Designing a nanobody against a Rhizobium phage tail assembly protein

The target was the phage tail assembly protein of Rhizobium sp. Root149.

Target sequence: MMMVTVTLKKPVEHDGGKLTELHFNREAEVGDMILASRFSTNEEKTAVMLAALSDTPLPLFKKIKLPDFNRILDQTKHLLSDLEGNE

Starting nanobody, numbered sequentially along the chain: QVQLVESGGGLVQAGGSLRLSCAASGFTADIRRMHWYRQAPGKEREWVAAINARNGDAHYADSVKGRFTISRDNAKNTVYLQMNSLKPEDTAVYYCNVSAREPDGLIDSYWGQGTQVTVSS

Modelled complex:
Amino acid sequence: MMMVTVTLKKPVEHDGGKLTELHFNREAEVGDMILASRFSTNEEKTAVMLAALSDTPLPLFKKIKLPDFNRILDQTKHLLSDLEGNE
Amino acid sequence: QVQLVESGGGLVQAGGSLRLSCAASGFTADIRRMHWYRQAPGKEREWVAAINARNGDAHYADSVKGRFTISRDNAKNTVYLQMNSLKPEDTAVYYCNVSAREPDGLIDSYWGQGTQVTVSS
């Protein structure tokens, strides 16, 4: 099992504190995919899965800036089940 | 009703030790991660340490590595912060934060009220 830590270049506000890094300590499971299926776009499904894997509230995860999100994707792709529809 | 109660703060001389506790109660949700944050006077609240409640993986801010140890007792839903070799710059209000998975599968987070740690030189 591989742990991934991603430090945000632009921290996001979290109820008086700042979210400065995310820790991914597990692979995605079928339950995460089922949760993500409640959302309509592939981008949103991916964000929901990554928020769950990092145990981060989704509204907070949605505040992450896109360059930081792209780095998260790049470093965590091995933890996600391959979602249908990818090439 | 969800409650997080921190305890164990106090006044200590530089080089001393303190052990903080945060007892979580009222959670029907699955506790996933437990964190310590701190806020020094005039500064923003900063992350200190985190522990994964399921597998025990711990992470620390660089400023406390080697001096602070986070641990948990899942049977009591309690997280601890052992603080050794304390420095005046560790003076802050220390806050507990808990991430929990709600029945719908989404994560919520919760804050405690804080406990004061004062390190005198």

All structures and outcomes were computed, not measured, with each effect judged by comparing predicted interfaces.

Variant 1. With arginine 33 changed to methionine and asparagine 52 to serine, the binder was predicted to grip far more loosely than the starting design, which remained the baseline. In CDR1, Arg33 had formed a salt bridge with target Asp55 and hydrogen bonds to target Asn25 and the backbone of His23 and Leu53. Binder Asn52 had only grazed the target. The variant could not be placed reliably, plausibly because methionine lacks arginine's charge and hydrogen bond donors.

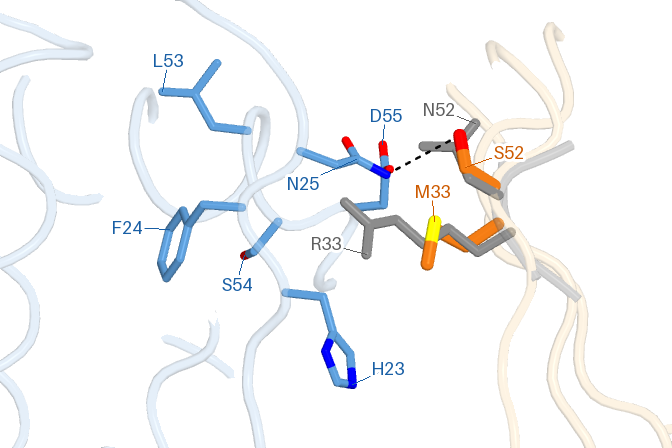
Arginine 33 to methionine and asparagine 52 to serine, with old side chains gray, new ones orange, and target residues including His23, Asn25 and Asp55 blue. Dashes in these pictures mark polar contacts in a single prediction; the text goes by what most predictions agree on, which may be fewer bonds.

Variant 2. Changing arginine 54 to glutamate and serine 99 to alanine was expected to strengthen binding, and this became the baseline. Binder Arg54 had made no stable contact, whereas Glu54 brushed target Arg26, where a negative charge may fit better. Binder Ala99 gave up serine's hydrogen bond to the backbone of target Asp55. That bond appeared dispensable, although neither substitution could be credited alone.

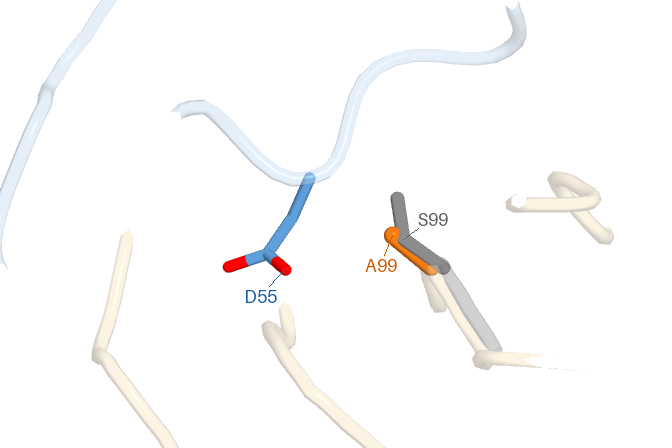
Serine 99 to alanine, beside target Asp55.

Variant 3. After substitution of arginine 33 to leucine, asparagine 52 to arginine, leucine 106 to glycine and serine 109 to glycine, the modelled binder held on far more loosely than the baseline. No dependable binding arrangement emerged. Leucine could not reproduce the polar bonds of binder Arg33, and Gly106 had no side chain to rest against target Leu35. Two new glycines may also have made CDR3 too flexible.

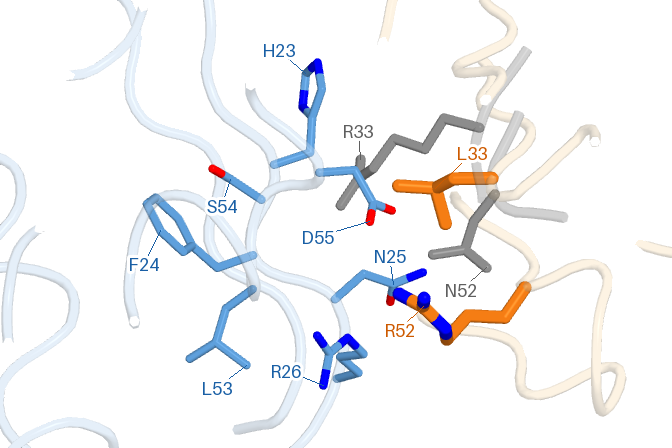
Arginine 33 to leucine and asparagine 52 to arginine, near target His23, Asn25, Arg26 and Asp55.

Variant 4. The variant combining arginine 32 to tyrosine, aspartate 57 to asparagine, leucine 106 to isoleucine and serine 109 to glycine was severely impaired in predicted binding. Its position on the target was uncertain. Binder Arg32 had shared target Asp55 with Arg33 as a salt bridge partner, a role neutral tyrosine could not fill. Reshaping the side chain facing target Leu35 may also have contributed.

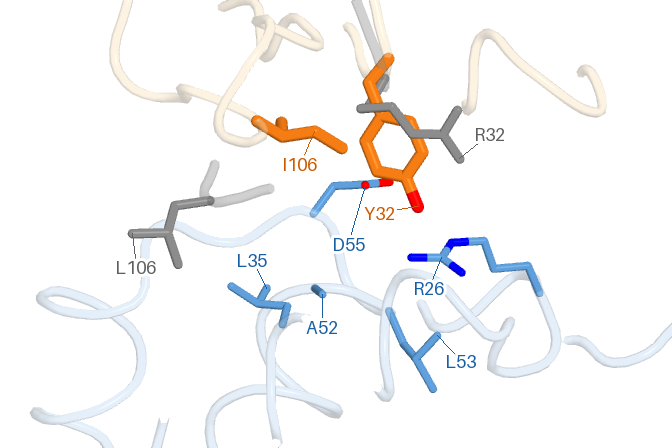
Arginine 32 to tyrosine and leucine 106 to isoleucine, overlaid on the earlier pose near target Arg26, Leu35 and Asp55.

Variant 5. Changing arginine 33 to glutamine and isoleucine 107 to arginine brought a large predicted loss in affinity relative to the baseline. The model found no convincing placement. Glutamine could offer hydrogen bonds but no charge for target Asp55. Binder Ile107 had lain against target Asp55, Thr56 and Pro57, a surface that a long, charged arginine may have fitted poorly.

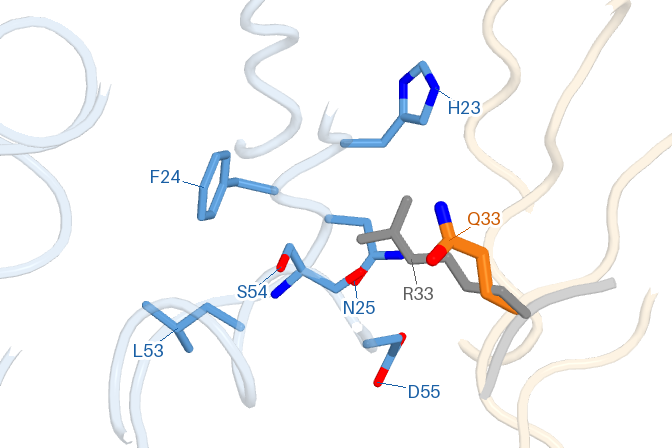
Arginine 33 to glutamine, near target His23, Asn25 and Asp55.

Variant 6. Comparing serine 109 to leucine with the baseline, the predicted binding advantage went to the variant, which was carried forward. Binder Ser109 had only skimmed target His14 and Pro57, whereas leucine packed against Pro57. Covering that nonpolar ring with a hydrophobic side chain probably explained the gain. Elsewhere, target His23 gained a hydrogen bond from binder His59 and lost its packing with binder Trp47.

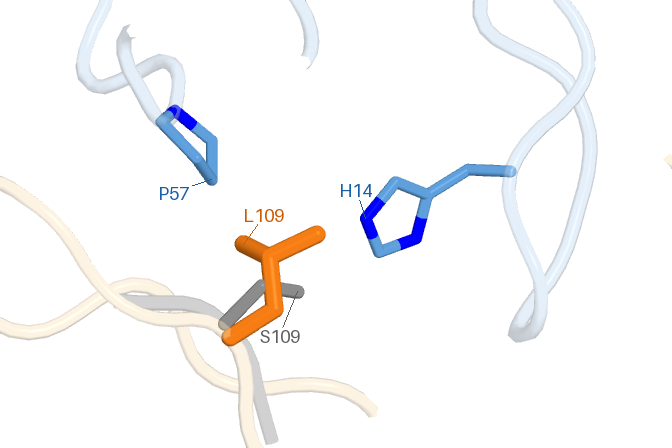
Serine 109 to leucine, beside target His14 and Pro57.

Variant 7. Once alanine 29 was changed to tyrosine and aspartate 30 to proline, the computed grip was much looser than the baseline's. Neither CDR1 position touched the target consistently before or after, so contacts did not explain the result. Proline restricts the backbone and might have distorted the loop carrying binder Arg32 and Arg33.

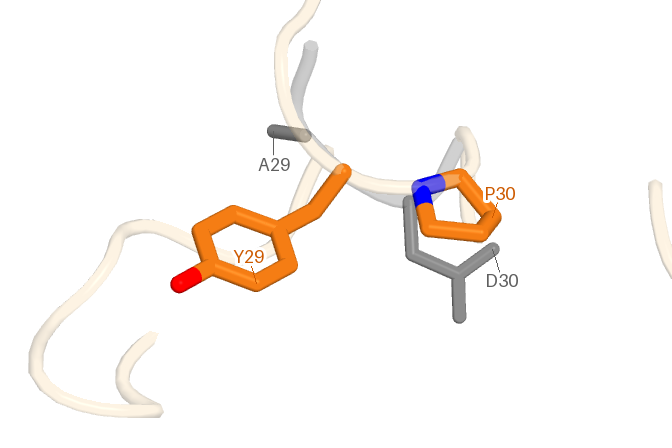
Alanine 29 to tyrosine and aspartate 30 to proline, with no target residue near enough to draw.

Variant 8. The prediction for arginine 33 to glycine with aspartate 57 to serine was greatly weakened binding. Binder Gly33 kept none of arginine's stable contacts. Binder Asp57 had packed against target Met3 and hydrogen bonded to Asn25, but serine merely grazed Met3, and binder His59 lost its packing there too. Both CDR1 and CDR2 thus gave up contacts as their side chains shrank.

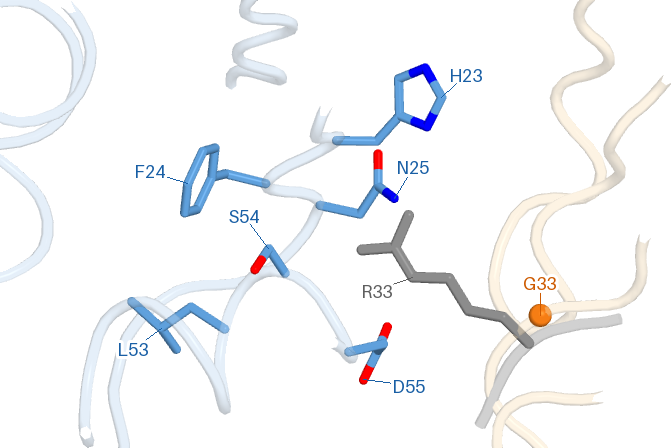
Arginine 33 to glycine, near target His23, Asn25 and Asp55.

Variant 9. After substitution of aspartate 57 to leucine, arginine 101 to tyrosine, aspartate 108 to alanine and leucine 109 to proline, the binder was expected to hold on far more loosely than the baseline. No reliable complex was obtained. Removing binder Arg101 might have eased repulsion from target Arg26. However, binder Leu57 lacked aspartate's hydrogen bond acceptors for target Asn25, and proline replaced the leucine that had covered target Pro57.

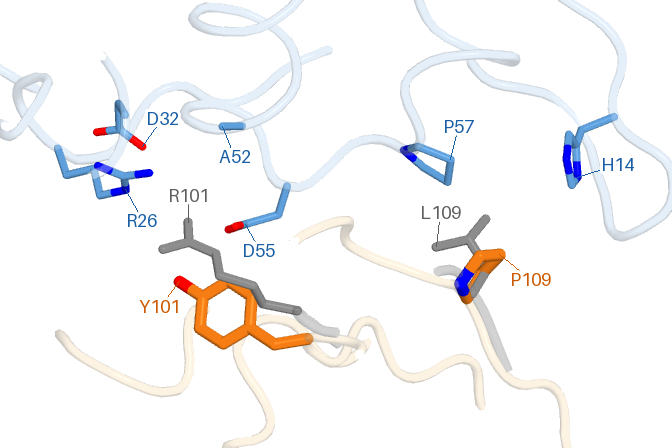
Arginine 101 to tyrosine and leucine 109 to proline, overlaid on the earlier pose near target His14, Arg26 and Pro57.

Variant 10. In modelled binding, the leucine 106 to isoleucine variant was strongly impaired. Binder Leu106 had nestled against target Leu35, which isoleucine hardly reached. The two side chains share their size and hydrophobic character, but isoleucine branches closer to the backbone, so this contact appeared to depend on shape. The same substitution may have contributed to the loss in variant 4.

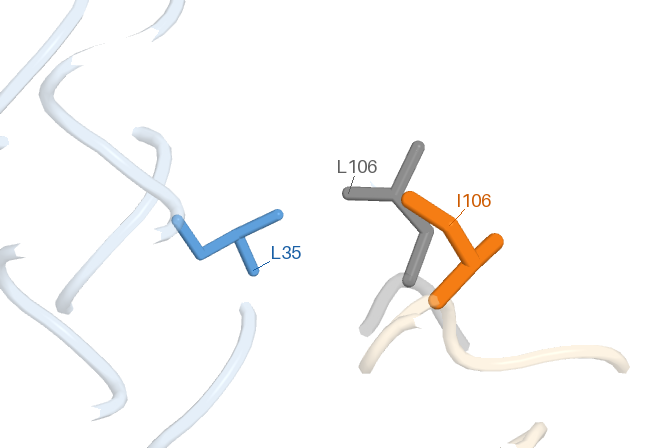
Leucine 106 to isoleucine, beside target Leu35.

Variant 11. With aspartate 104 changed to leucine, the binder showed a computed loss in affinity relative to the baseline. The backbone of binder Asp104 had hydrogen bonded to target Arg38, while leucine only brushed Arg38 and Leu35. Hydrogen bonds from binder Arg33 to target Leu53 and from binder His59 to target His23 also disappeared, although binder Trp47 regained its packing on His23. A polar side chain may have positioned the loop better beside the charged Arg38.

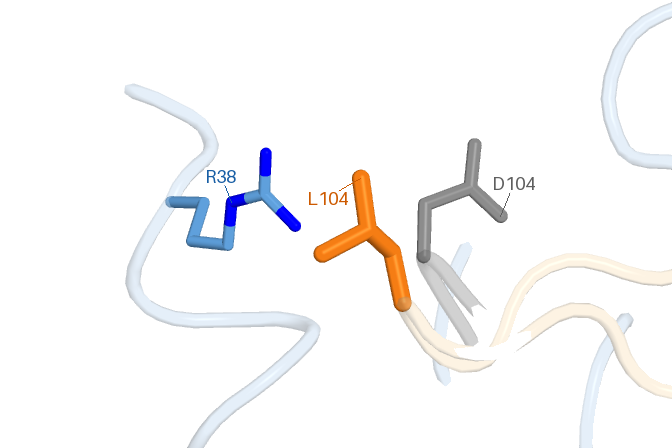
Aspartate 104 to leucine, beside target Arg38.

Variant 12. Against a variant with arginine 33 to lysine, aspartate 57 to leucine, alanine 99 to glutamine and leucine 106 to lysine, the baseline had a large predicted binding advantage. The variant's orientation was unresolved. Binder Lys33 kept the charge but lacked arginine's broad hydrogen bonding group, and Lys106 put a charge where leucine had met target Leu35. With four substitutions together, whether lysine alone could replace Arg33 remained open.

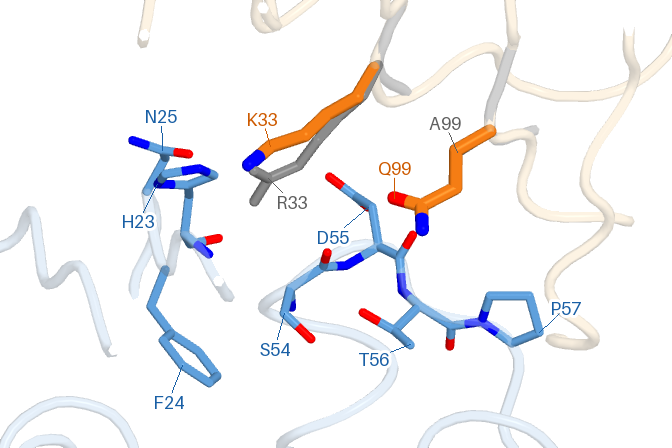
Arginine 33 to lysine and alanine 99 to glutamine, overlaid on the earlier pose near target Asn25, Asp55 and Pro57.

Variant 13. Once alanine 29 was changed to tyrosine, asparagine 52 to serine, alanine 58 to threonine and proline 103 to glutamate, the binder was predicted to grip more tightly, and it became the baseline. Direct contacts did not explain this, since of the four only Ser52 even grazed the target, at Asn25. Elsewhere, binder Trp47 gained packing on target His23, and binder Glu54 settled against target Arg26 while nearing the like-charged Glu29. Binder Arg33 lost its contacts with target Leu53 and Ser54, and binder His59 its hydrogen bond to target His23. The tolerance of Tyr29 here pointed toward Pro30 as the problem in variant 7.

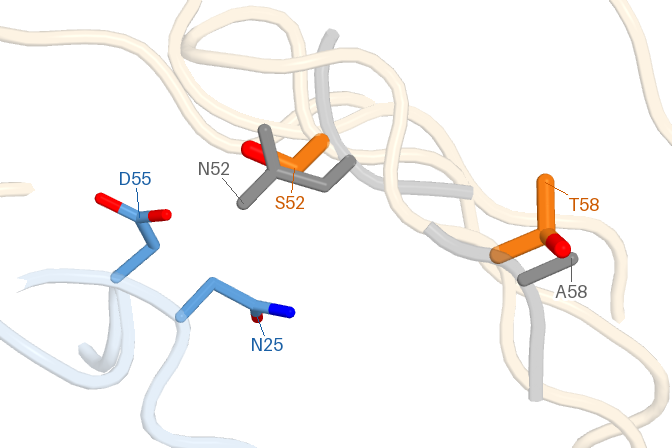
Asparagine 52 to serine and alanine 58 to threonine, with target Asn25 and Asp55.

Variant 14. Changing aspartate 104 to glutamine and isoleucine 107 to histidine was expected to weaken binding greatly. Binder Gln104 kept the backbone hydrogen bond to target Arg38. Binder His107 packed against target Ala52, Asp55 and Pro57, leaving Thr56 but adding a hydrogen bond to Asp55. These contacts did not readily explain the loss, though burying a polar ring or removing the negative charge near Arg38 may have been costly.

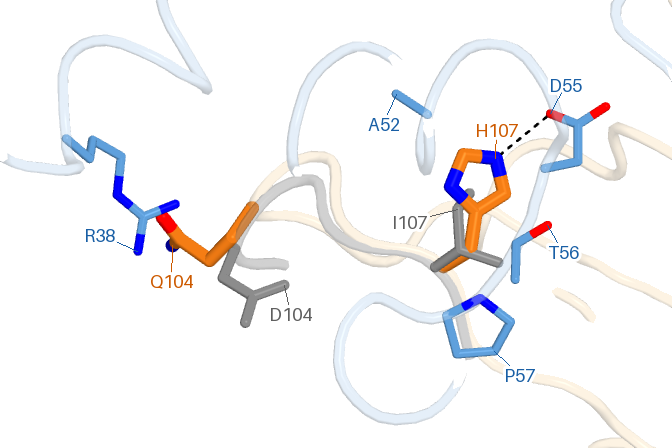
Isoleucine 107 to histidine and aspartate 104 to glutamine, near target Arg38, Ala52, Asp55, Thr56 and Pro57.

Variant 15. After substitution of histidine 59 to methionine and leucine 106 to valine, the modelled hold was far looser than the baseline's. No trustworthy placement remained. Binder His59 had packed against target Met3 and His23 and hydrogen bonded to Asn25, a combination methionine was unlikely to match. Binder Val106 was shorter than leucine and branched like the isoleucine of variant 10, so either substitution could have hurt.

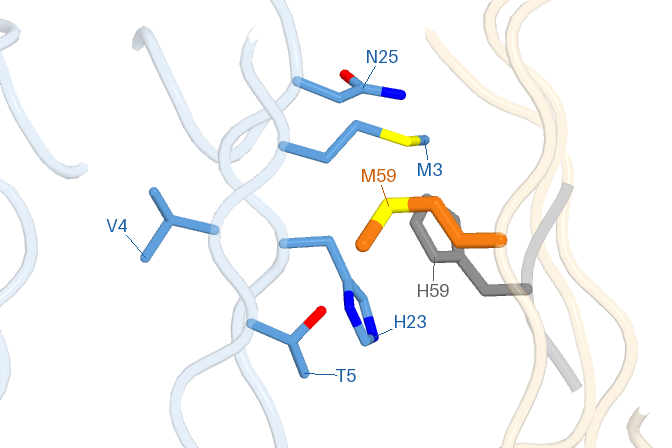
Histidine 59 to methionine, near target Met3, His23 and Asn25.

Variant 16. The variant with arginine 33 to asparagine, serine 52 to tyrosine, alanine 99 to tyrosine and aspartate 104 to glutamine was heavily impaired in computed binding. Its contacts could not be assigned with confidence. Short, neutral Asn33 could not preserve the binder's salt bridge from that position to target Asp55. The tyrosines may also have crowded target Asn25 and Asp55, which the small residues had touched lightly.

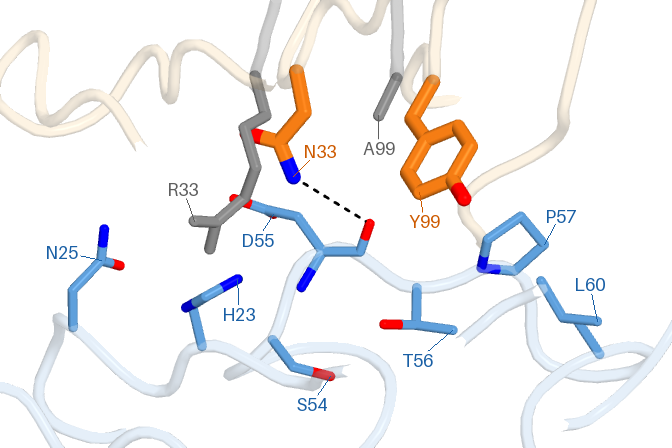
Arginine 33 to asparagine and alanine 99 to tyrosine, near target His23, Asn25, Asp55 and Pro57.

Variant 17. Changing arginine 32 to lysine, aspartate 57 to glutamate, glycine 105 to proline and isoleucine 107 to methionine gave a large predicted loss in affinity relative to the baseline. The complex was poorly defined. Charges were conserved, but the side chains facing target Asp55, Asn25 and Pro57 changed in reach or shape. Proline may also have strained CDR3 where binder Gly105 had skirted target Leu35 and Arg38.

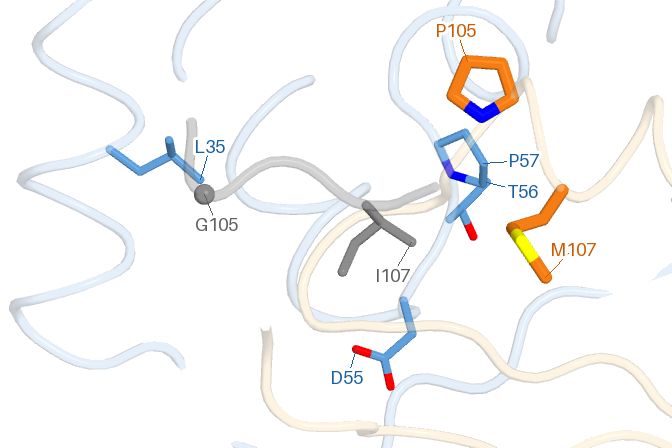
Glycine 105 to proline and isoleucine 107 to methionine, overlaid on the earlier pose near target Leu35, Asp55, Thr56 and Pro57.

Variant 18. When arginine 33 to methionine, serine 52 to asparagine, glutamate 54 to arginine and leucine 109 to serine were together set against the baseline, predicted binding favored the baseline by far. The binder found no clear seat. Three substitutions restored starting residues, removing among them the glutamate beside target Arg26 and the leucine on target Pro57. As in variant 1, binder Met33 offered no charge to target Asp55.

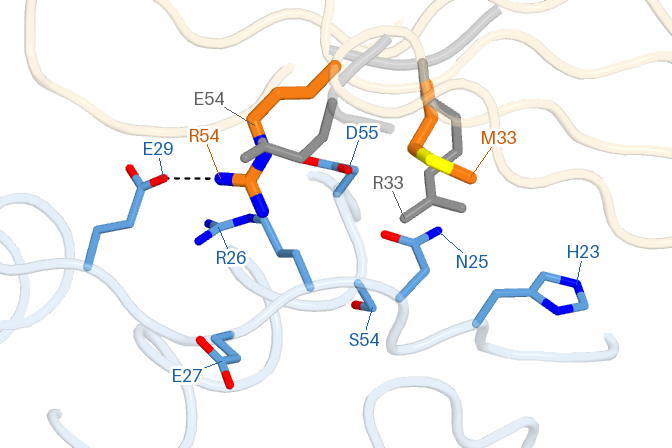
Arginine 33 to methionine and glutamate 54 to arginine, near target Asn25, Arg26, Glu29 and Asp55.

Variant 19. Once arginine 33 was changed to aspartate, the binder was predicted to grip far more loosely than the baseline. It could no longer be positioned reliably. Arginine had bonded to target Asp55, Asn25 and the His23 backbone, whereas aspartate was shorter and probably repelled Asp55. This isolated the importance of binder position 33, though it did not separate losing arginine from adding a negative charge.

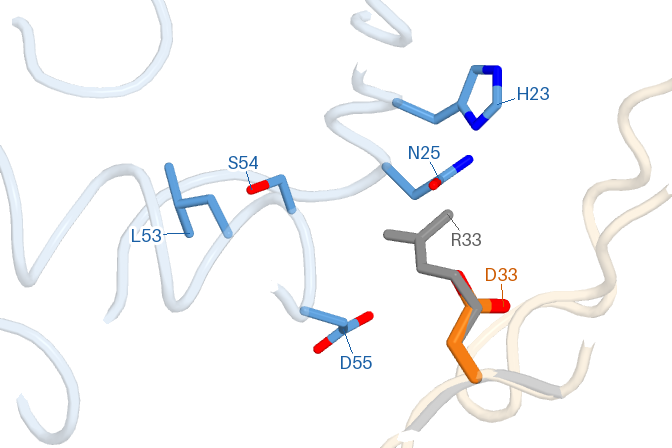
Arginine 33 to aspartate, overlaid on the earlier pose near target His23, Asn25 and Asp55.

The best design was variant 13, with a confidently modelled interface and far better predicted binding than the start. It carried Glu54 and Ala99 from variant 2, Leu109 from variant 6, and its own Tyr29, Ser52, Thr58 and Glu103.

Final sequence: QVQLVESGGGLVQAGGSLRLSCAASGFTYDIRRMHWYRQAPGKEREWVAAISAENGDTHYADSVKGRFTISRDNAKNTVYLQMNSLKPEDTAVYYCNVAAREEDGLIDLYWGQGTQVTVSS

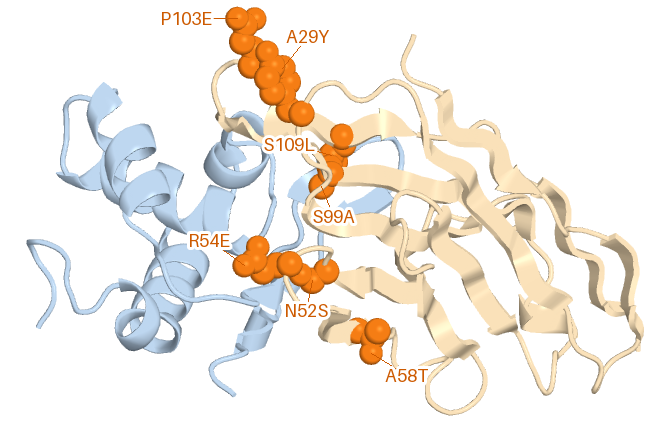
The final complex, with the target pale blue, the binder pale orange and side chains differing from the start as orange spheres.

The predictions favored a binder that met target Asp55 with arginines at positions 32 and 33, the latter also bonding to target Asn25 and the His23 backbone. Every variant lacking Arg33 fared far worse, although only the aspartate replacement was tested alone. In CDR2, the favored design kept polar Asp57 and His59 against target Met3 and Asn25, and placed Glu54 by target Arg26. The binder's framework residues Tyr37, Glu44, Arg45, Trp47 and Trp111 also made contacts but were never varied.

In CDR3, the predictions favored hydrophobic side chains of particular shapes: Leu106 on target Leu35, Ile107 across target Asp55 to Pro57, and Leu109 on target Pro57, the only gain traced to a single substitution. The clearest things to avoid in the binder were aspartate at 33, isoleucine at 106 and leucine in place of Asp104 beside target Arg38. New loop prolines and larger residues at position 99 also accompanied large predicted losses, though always alongside other substitutions.